The target was a bacterial DUF1018 domain-containing protein.

Target sequence: MLDQKKLAVIHIVKKELGISDEEYRATLEKIAGVRSARELDNQGFQRLMRYFAGSRHYRQSLTGITFRQKMYIKHLLADLAWDATHYLNFLKKYYKTSEQGTLSRKEAGKVIESLKHILAGHEKQGGQGQQ

Starting binder sequence: QIENFIEIAFESYEEVEKAFSKAPASPEIKEAFEQLERKFEELQFVIEEIRKNADNPEIAAELLEELEERAVNFYLHNENLLALIEEYIEKNQ

This is the structural model for those sequences.
């Protein structure tokens, strides 16, 4: 019988991966022969997590712009005082995309370097680039 | 809720470390472990960014969404690595 923490883990992971209730129920039956997560034992839980780790939803999250790159970009944009429109125009002009999520890992690295150079040499609006 | 999930993910990481003490690493396991270390760094980076932006609730809320994504990614990688190590141990017993 699964404890409440592991039940919560299943719900968070299922939500984050965007797995439908129909696919989820089919998976429970296939992997562990059960109708609900409450009926899983610890081995069933591990098999479910391994299924989630091998799923196409998860693997697709590994190929593009990384979370760390997204975070660096967020901080650089805040330091530059660029709004979303300015950033999207930048992406359209130099990367032919209207969405940051479509960038490859390599392209996102180049975006970061560009923003760093603009920030370092560019004392706009803030005018506080002393020292 | 997310804090409890992160604790569970760190418990799984401790299991990975214990499992390594029982088995020589294959090239596949070594690579997966290096990826795990990078994912751990990504998770810690998210946590620090949230702290830096605690004064802006709108930005902090966006970062909390990213925290959930990074935590799930880290946890699933831990579970996948445990499966690889278990397979390796069974083959080499």
């Amino acid at each position: 019988m699964l404890d409440q923490k592991k039940l919560a883990v299943i719900h968070i992971v299922k939500k984050e991966l965007g797995i439908s209730d129909e696919e989820y129920r089919a998976t429970l039956e296939k992997i562990a022969g059960v109708r609900s997560a409450r009926e899983l034992d610890n081995q069933g839980f591990q098999r479910l997590m391994r299924y989630f780790a091998g799923s196409r939803h998860y693997r697709q999250s590994l190929t593009g712009i990384t979370f760390r790159q997204k975070m660096y970009i967020k901080h650089l944009l805040a330091d530059l005082a660029w709004d979303a429109t300015h950033y999207l125009n930048f992406l359209k002009k130099y990367y032919k995309t209207s969405e940051q999520g479509t960038l490859s890992r390599k392209e996102a690295g180049k975006v970061i370097e560009s923003l760093k150079h603009i920030l370092a040499g560019h004392e706009k609006q803030g005018g506080q680039g002393q020292q | 809720q997310i804090e409890n999930f992160i604790e569970i993910a760190f418990e799984s990481y401790e299991e990975v470390e214990k499992a390594f003490s029982k088995a020589p690493a294959s090239p596949e396991i070594k690579e997966a472990f290096e990826q795990l270390e990078r994912k751990f760094e990504e998770l810690q980076f998210v946590i620090e960014e949230i702290r830096k932006n605690a004064d802006n609730p709108e930005i902090a809320a966006e970062l909390l969404e990213e925290l959930e994504e990074r935590a799930v990614n880290f946890y699933l990688h831990n579970e996948n690595l445990l499966a690889l190590i278990e397979e390796y141990i069974e083959k080499n017993q």

All structures and changes in binding described here were computed rather than measured.

## Candidate 1: N73→S/E79→D

In binder helix 3, N73 grazed target Y58, S61 and L62, and E79 grazed target Q46, M49 and R50. Our model estimated that shortening both side chains diminished binding. No reliable pose emerged, so the loss could not be traced to either substitution, and the starting design remained the incumbent.

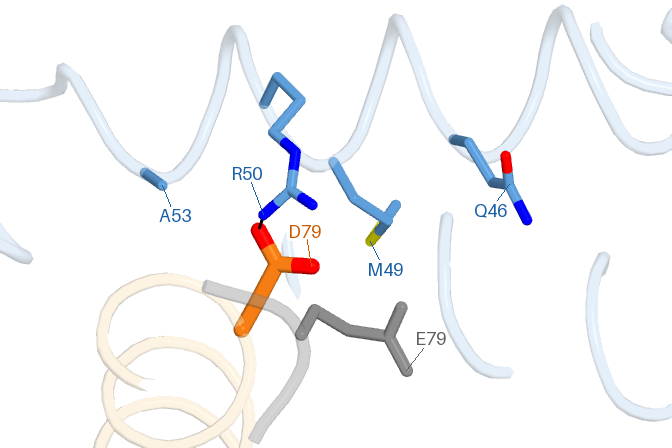
E79→D near target Q46, M49, R50 and A53, with the old side chain gray, the new one orange and target residues blue. Here and below, any dashes link polar atoms that lie close in one sampled model; the text follows the consensus of the predictions, so the two can differ.

## Candidate 2: N73→I

The same lightly engaged asparagine was replaced with a branched hydrophobic residue. In the N73→I variant, the binder's predicted hold on the target was stronger. I73 packed against target E16, suggesting that a nonpolar side chain made better use of this space. This candidate became the incumbent.

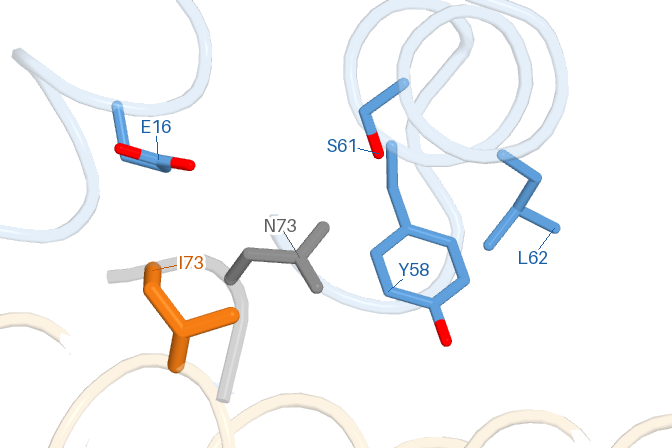
N73→I with target E16, Y58, S61 and L62.

## Candidate 3: H77→F

H77, in binder helix 3, packed against target Y58 and hydrogen-bonded to it. H77→F was predicted to be a large regression from the incumbent and was discarded. F77 kept the packing without the hydrogen bond, and the pose shifted. Binder Y75 lost target F45 and M49, and binder L76 lost target L17. This wider loosening may have mattered more than the missing bond.

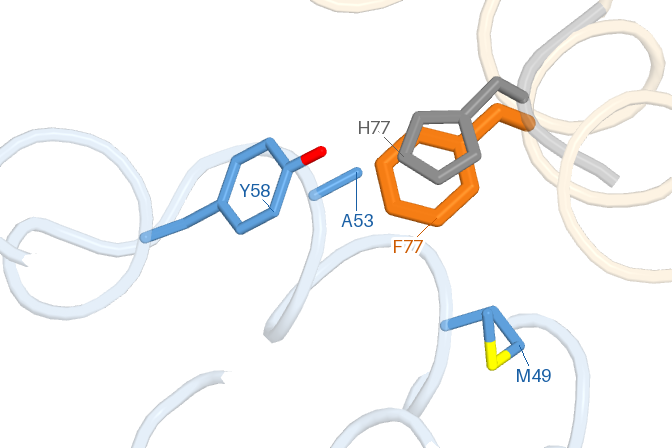
H77→F with target M49, A53 and Y58, the old binder laid onto the new pose.

## Candidate 4: Y75→F

Y75, also in binder helix 3, lay against target V9, F45 and M49. With its hydroxyl removed, predicted recognition of the target was poorer than in the incumbent. F75 retained V9 and M49 but not F45, while binder E69 lost target I12 and its salt bridge with target K15. The fuller tyrosine side chain may have fitted better, and it was kept.

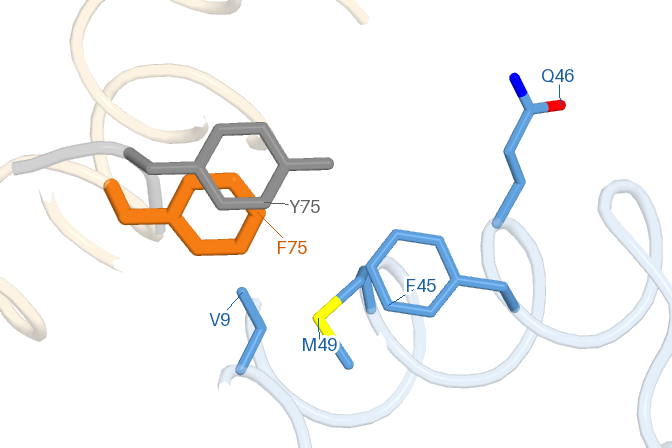
Y75→F with target V9, F45, Q46 and M49.

## Candidate 5: A83→Q

A83, late in binder helix 3, packed against target R50. After A83→Q, the computed affinity was higher. Q83 preserved the packing and hydrogen-bonded to the R50 backbone, and binder N80 gained a hydrogen bond to the backbone of target A53. The longer amide side chain probably helped anchor this end of the helix. The new incumbent carried I73 and Q83.

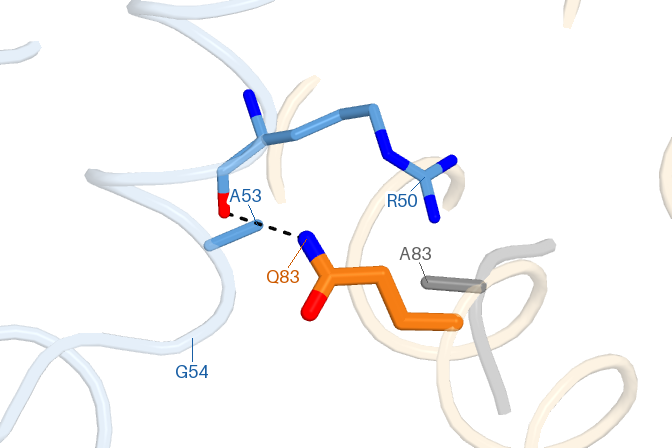
A83→Q with target R50, A53 and G54.

## Candidate 6: Y75→F

This substitution was repeated on the new incumbent, where binder Y75 packed against target M49. With Y75→F, the modelled binder held the target less firmly. F75 still touched M49, so the contacts did not explain the loss. Tyrosine, favored in both backgrounds, stayed.

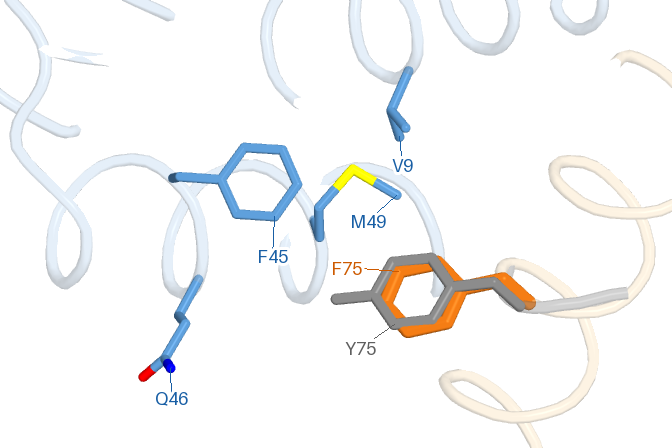
Y75→F with target V9, F45, Q46 and M49.

## Candidate 7: E68→Q

E68, in binder helix 3, only brushed target I12. Our model estimated that exchanging this acid for its amide left binding essentially unchanged. Q68 packed against I12, but neither that contact nor the lost charge appeared to matter much. The incumbent was retained.

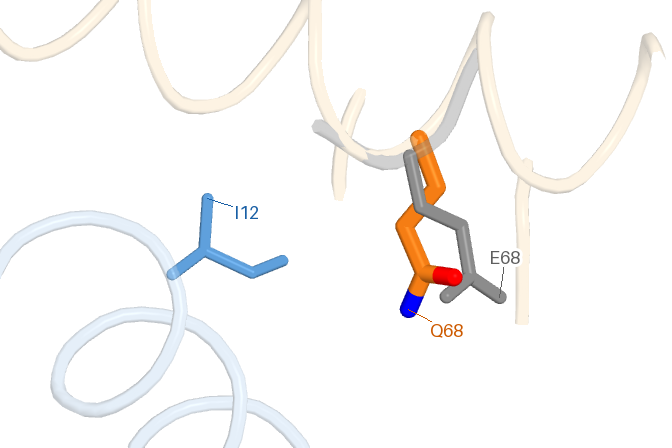
E68→Q with target I12.

## Candidate 8: E42→I/H77→F

E42, in binder helix 2, packed against target F67, while binder H77 packed against and hydrogen-bonded to target Y58. In the double variant, the predicted hold on the target was much weaker. I42 made no lasting contact. F77 touched target Y58 and L62 and formed a backbone hydrogen bond with Y58. The pose shifted, and binder R70 also left F67. Reduced coverage of that ring may have contributed, but neither substitution could be blamed alone, and both were dropped.

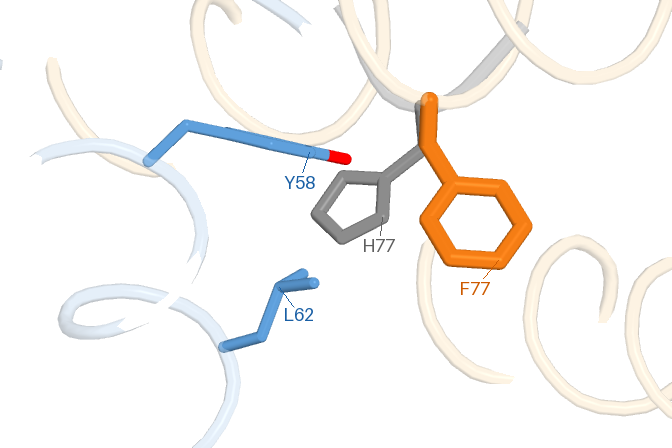
H77→F with target Y58 and L62.

## Candidate 9: E66→M/E69→L

In binder helix 3, E66 packed against target F67 and M71 and formed a salt bridge with target K74, while E69 touched target I12. Making both hydrophobic was predicted to be a large step back from the incumbent. M66 touched M71 and K74 but lost F67 and the salt bridge, and L69 lay against target E16. Binder L76 also lost target L17 and F52. Removing acids beside a lysine-rich surface was a plausible cost, and the pair was rejected.

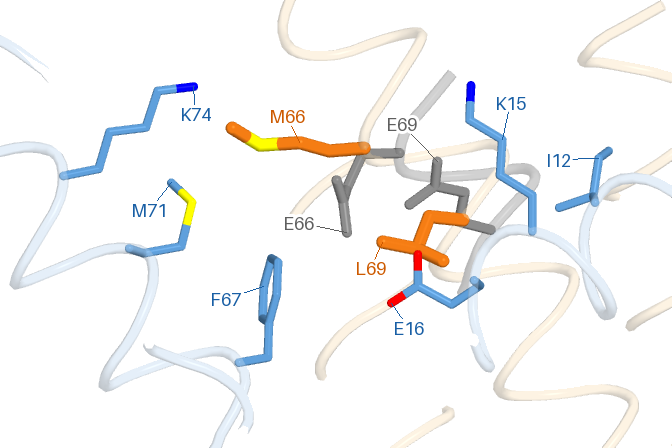
E66→M/E69→L with target I12, K15, E16, F67, M71 and K74.

## Candidate 10: R70→E

R70, in binder helix 3, formed a salt bridge with target E16, packed against target F67 and sat near the like charge of target K70. With the charge reversed, predicted recognition was poorer than in the incumbent. E70 kept F67 but lost the E16 bridge and formed none with K70. Binder E66 also lost its bridge with target K74. Relieving the repulsion from K70 was apparently insufficient, and arginine stayed.

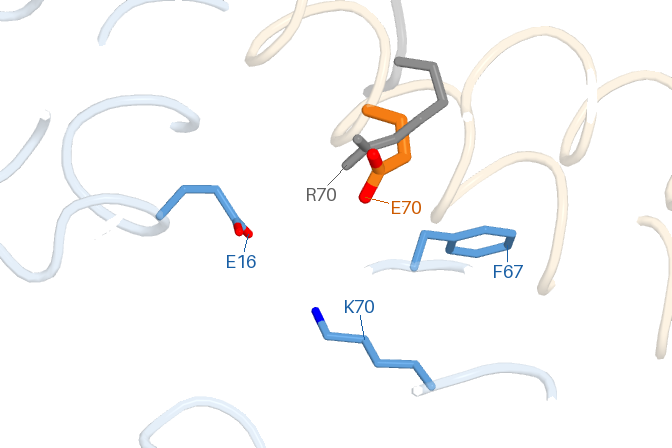
R70→E with target E16, F67 and K70.

## Candidate 11: R70→L

The same arginine, amid target E16, F67 and K70, was replaced with leucine. After R70→L, the computed affinity was much lower. L70 packed against F67 but offered no polar contact. Farther along the helix, binder N80 and Q83 lost their hydrogen bonds to the target backbone. Aliphatic packing alone seemed inadequate here, and the incumbent stood.

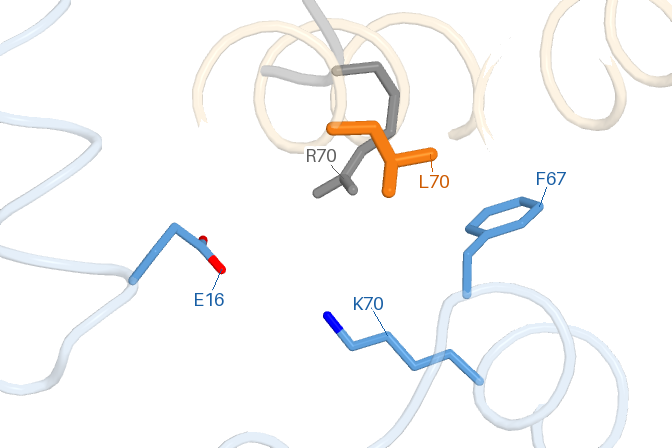
R70→L with target E16, F67 and K70.

## Candidate 12: F5→D/N80→G

F5, in binder helix 1, had no lasting target contact in the incumbent. N80, in helix 3, packed against target A53 and Y58, hydrogen-bonding to the backbone of the former and to the latter. With both substitutions, the modelled binder held the target about as firmly. D5 formed a salt bridge with target K5, whereas G80 only skimmed A53 and Y58, and binder L76 and H77 lost contacts with Y58. Gain and loss may have cancelled. Neither substitution was carried forward.

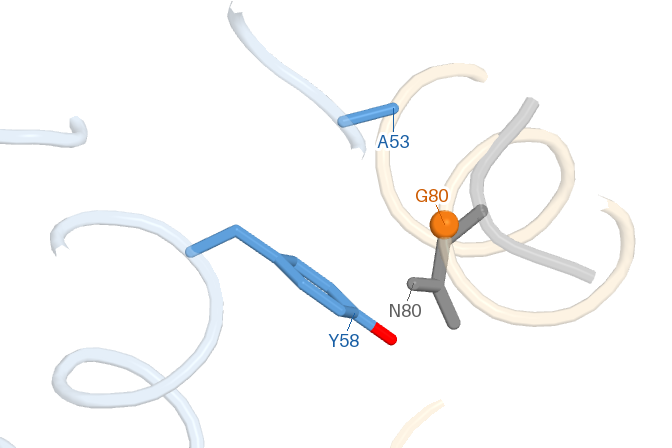
N80→G with target A53 and Y58.

## Candidate 13: R70→I/E79→M

Binder R70 paired with target E16 and packed against target F67, while binder E79 grazed target R50 and A53. Our model estimated that R70→I/E79→M diminished binding. I70 kept only the F67 packing, and M79 brushed target Q46 and M49. The pose shifted, bringing binder helix 1 onto target V9, I12 and V13 but breaking the bridge from binder E66 to target K74. The result resembled that of R70→L in direction, although M79 may have contributed. The pair was discarded.

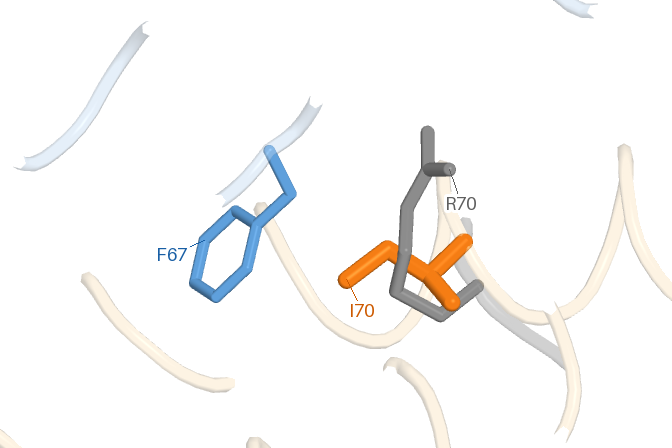
R70→I with target F67, the old binder laid onto the new pose.

## Candidate 14: V72→N

V72, in binder helix 3, rested against the nonpolar target residues V9 and I12. In the V72→N variant, the predicted hold on the target was far weaker. The complex could not be placed with confidence. An amide on this hydrophobic patch would probably shed water without finding a hydrogen-bond partner. Valine was kept.

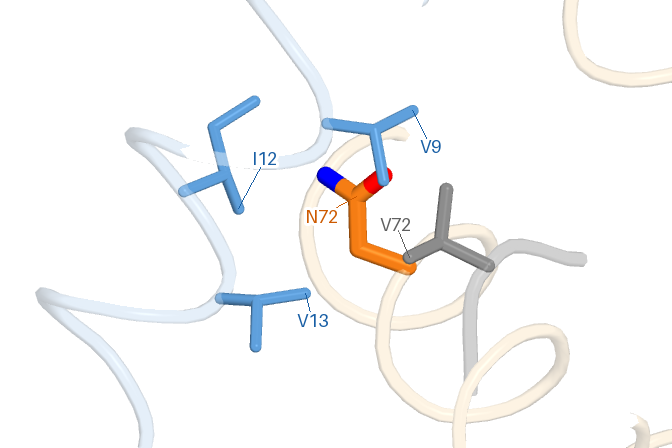
V72→N with target V9, I12 and V13.

## Candidate 15: Q1→S

Q1, in the loop at the binder's N terminus, made no persistent target contact. Q1→S gave no appreciable predicted change from the incumbent, which was retained. S1 was equally uninvolved, consistent with a position outside the interface.

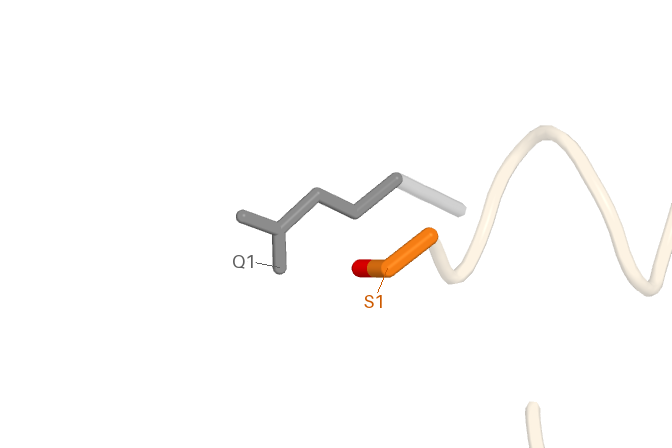
Q1→S, with no target residue close enough to be drawn.

## Candidate 16: E42→Q/E86→R

Binder E42 packed against target F67, and E86, late in binder helix 3, formed a salt bridge with target R50. In this variant, predicted recognition was far poorer than in the incumbent. Q42 still touched F67, but R86 had no stable partner, and binder N80 and Q83 lost their hydrogen bonds to the target backbone. Repulsion between R86 and R50 was a likely cause, although it was not isolated. Both glutamates stayed.

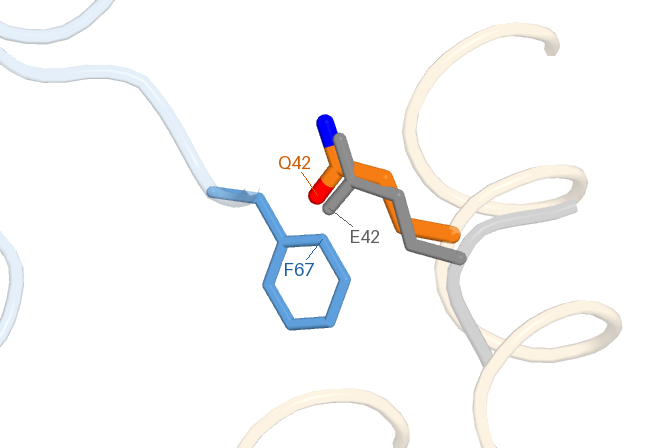
E42→Q with target F67.

## Candidate 17: H77→F

Binder H77, still packed against and hydrogen-bonded to target Y58, was replaced alone, now with Q83 present. After H77→F, the computed affinity was about the same. F77 packed against target A53 and Y58 in a shifted pose, and Q35 and K39 of binder helix 2 gained contacts with Y58. These may have offset the losses, so the histidine's hydrogen bond did not appear indispensable. The incumbent was unchanged.

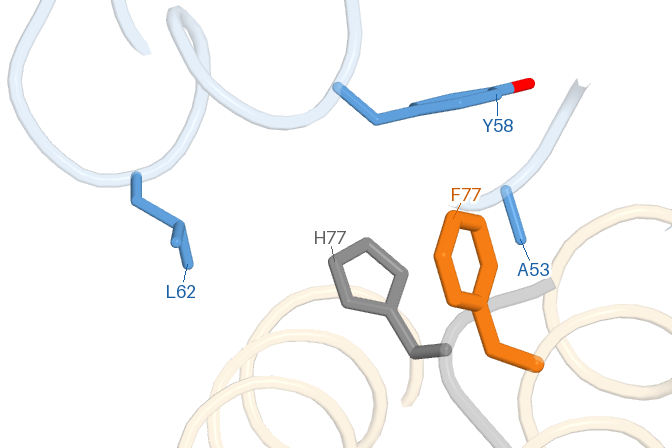
H77→F with target A53, Y58 and L62.

## Candidate 18: N4→R/R70→Y

N4, in binder helix 1, had no lasting target contact, while binder R70 touched target E16 and F67 near target K70. With N4→R/R70→Y, the modelled binder held the target more firmly. R4 only grazed target K5. Y70 packed against F67 and hydrogen-bonded to its backbone and to K70. The pose shifted, setting binder F5 against target I12 and V13 and binder I8 against K5. Tyrosine plausibly combined ring packing with polar contacts while avoiding repulsion, but its effect was not separated from that of R4. This candidate became the incumbent.

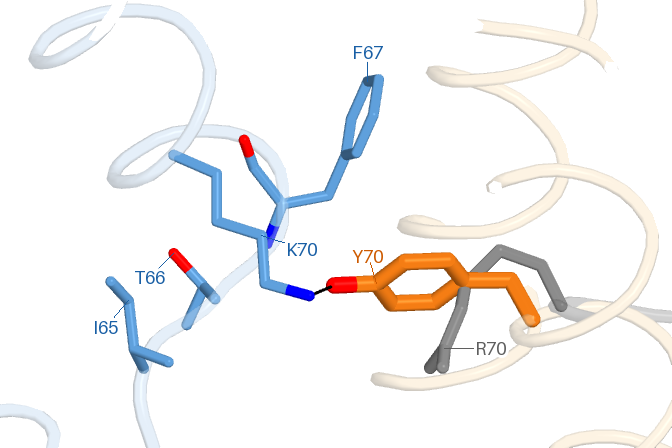
R70→Y with target I65, T66, F67 and K70, the old binder laid onto the new pose.

## Final design and target preferences

The best design overall was candidate 18, carrying N4→R/R70→Y/N73→I/A83→Q. It was predicted to bind far better than the starting design, with a confidently modelled interface.

Final binder sequence: QIERFIEIAFESYEEVEKAFSKAPASPEIKEAFEQLERKFEELQFVIEEIRKNADNPEIAAELLEELEEYAVIFYLHNENLLQLIEEYIEKNQ

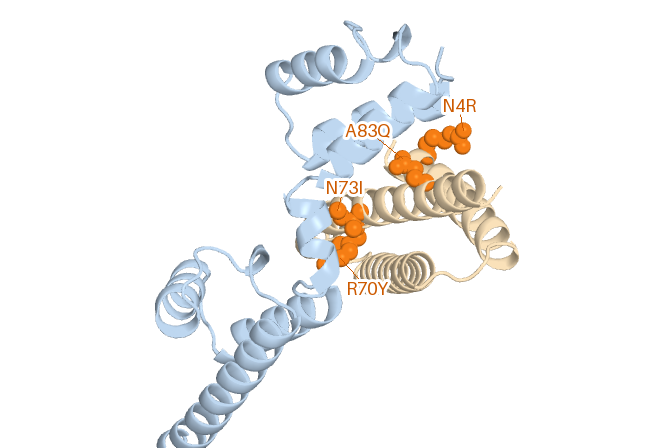
The whole final complex, with the target pale blue, the binder pale orange and side chains that differ from the start as orange spheres.

The predictions favored a hydrophobic center on binder helix 3. In the final model, binder V72, Y75 and L76, aided by F5 and I8, covered target V9, I12, V13, M49 and F52. Position 72 favored valine over polar asparagine, 75 tyrosine over phenylalanine, and 73 isoleucine, which finally lay against target H57. Binder L76, H77 and N80 met target Y58.

Target F67 was surrounded by binder F45, V46, E49, L63, E66 and Y70, with E42 hydrogen-bonded to its backbone. At position 70, the predictions favored side chains able both to pack and to donate a hydrogen bond, namely arginine or, alongside R4, tyrosine.

The flanks favored acids and amides: binder E62, E66 and E69 paired with target K74 or K70, and binder Q83, E86 and E87 engaged target Q46 and R50. The predictions argued against acidic or purely aliphatic residues at 70, joint hydrophobic replacement of E66 and E69, and, less certainly, positive charge at 86. Phenylalanine at 77 was at best neutral, and the substitutions at 1 and 68 made little difference.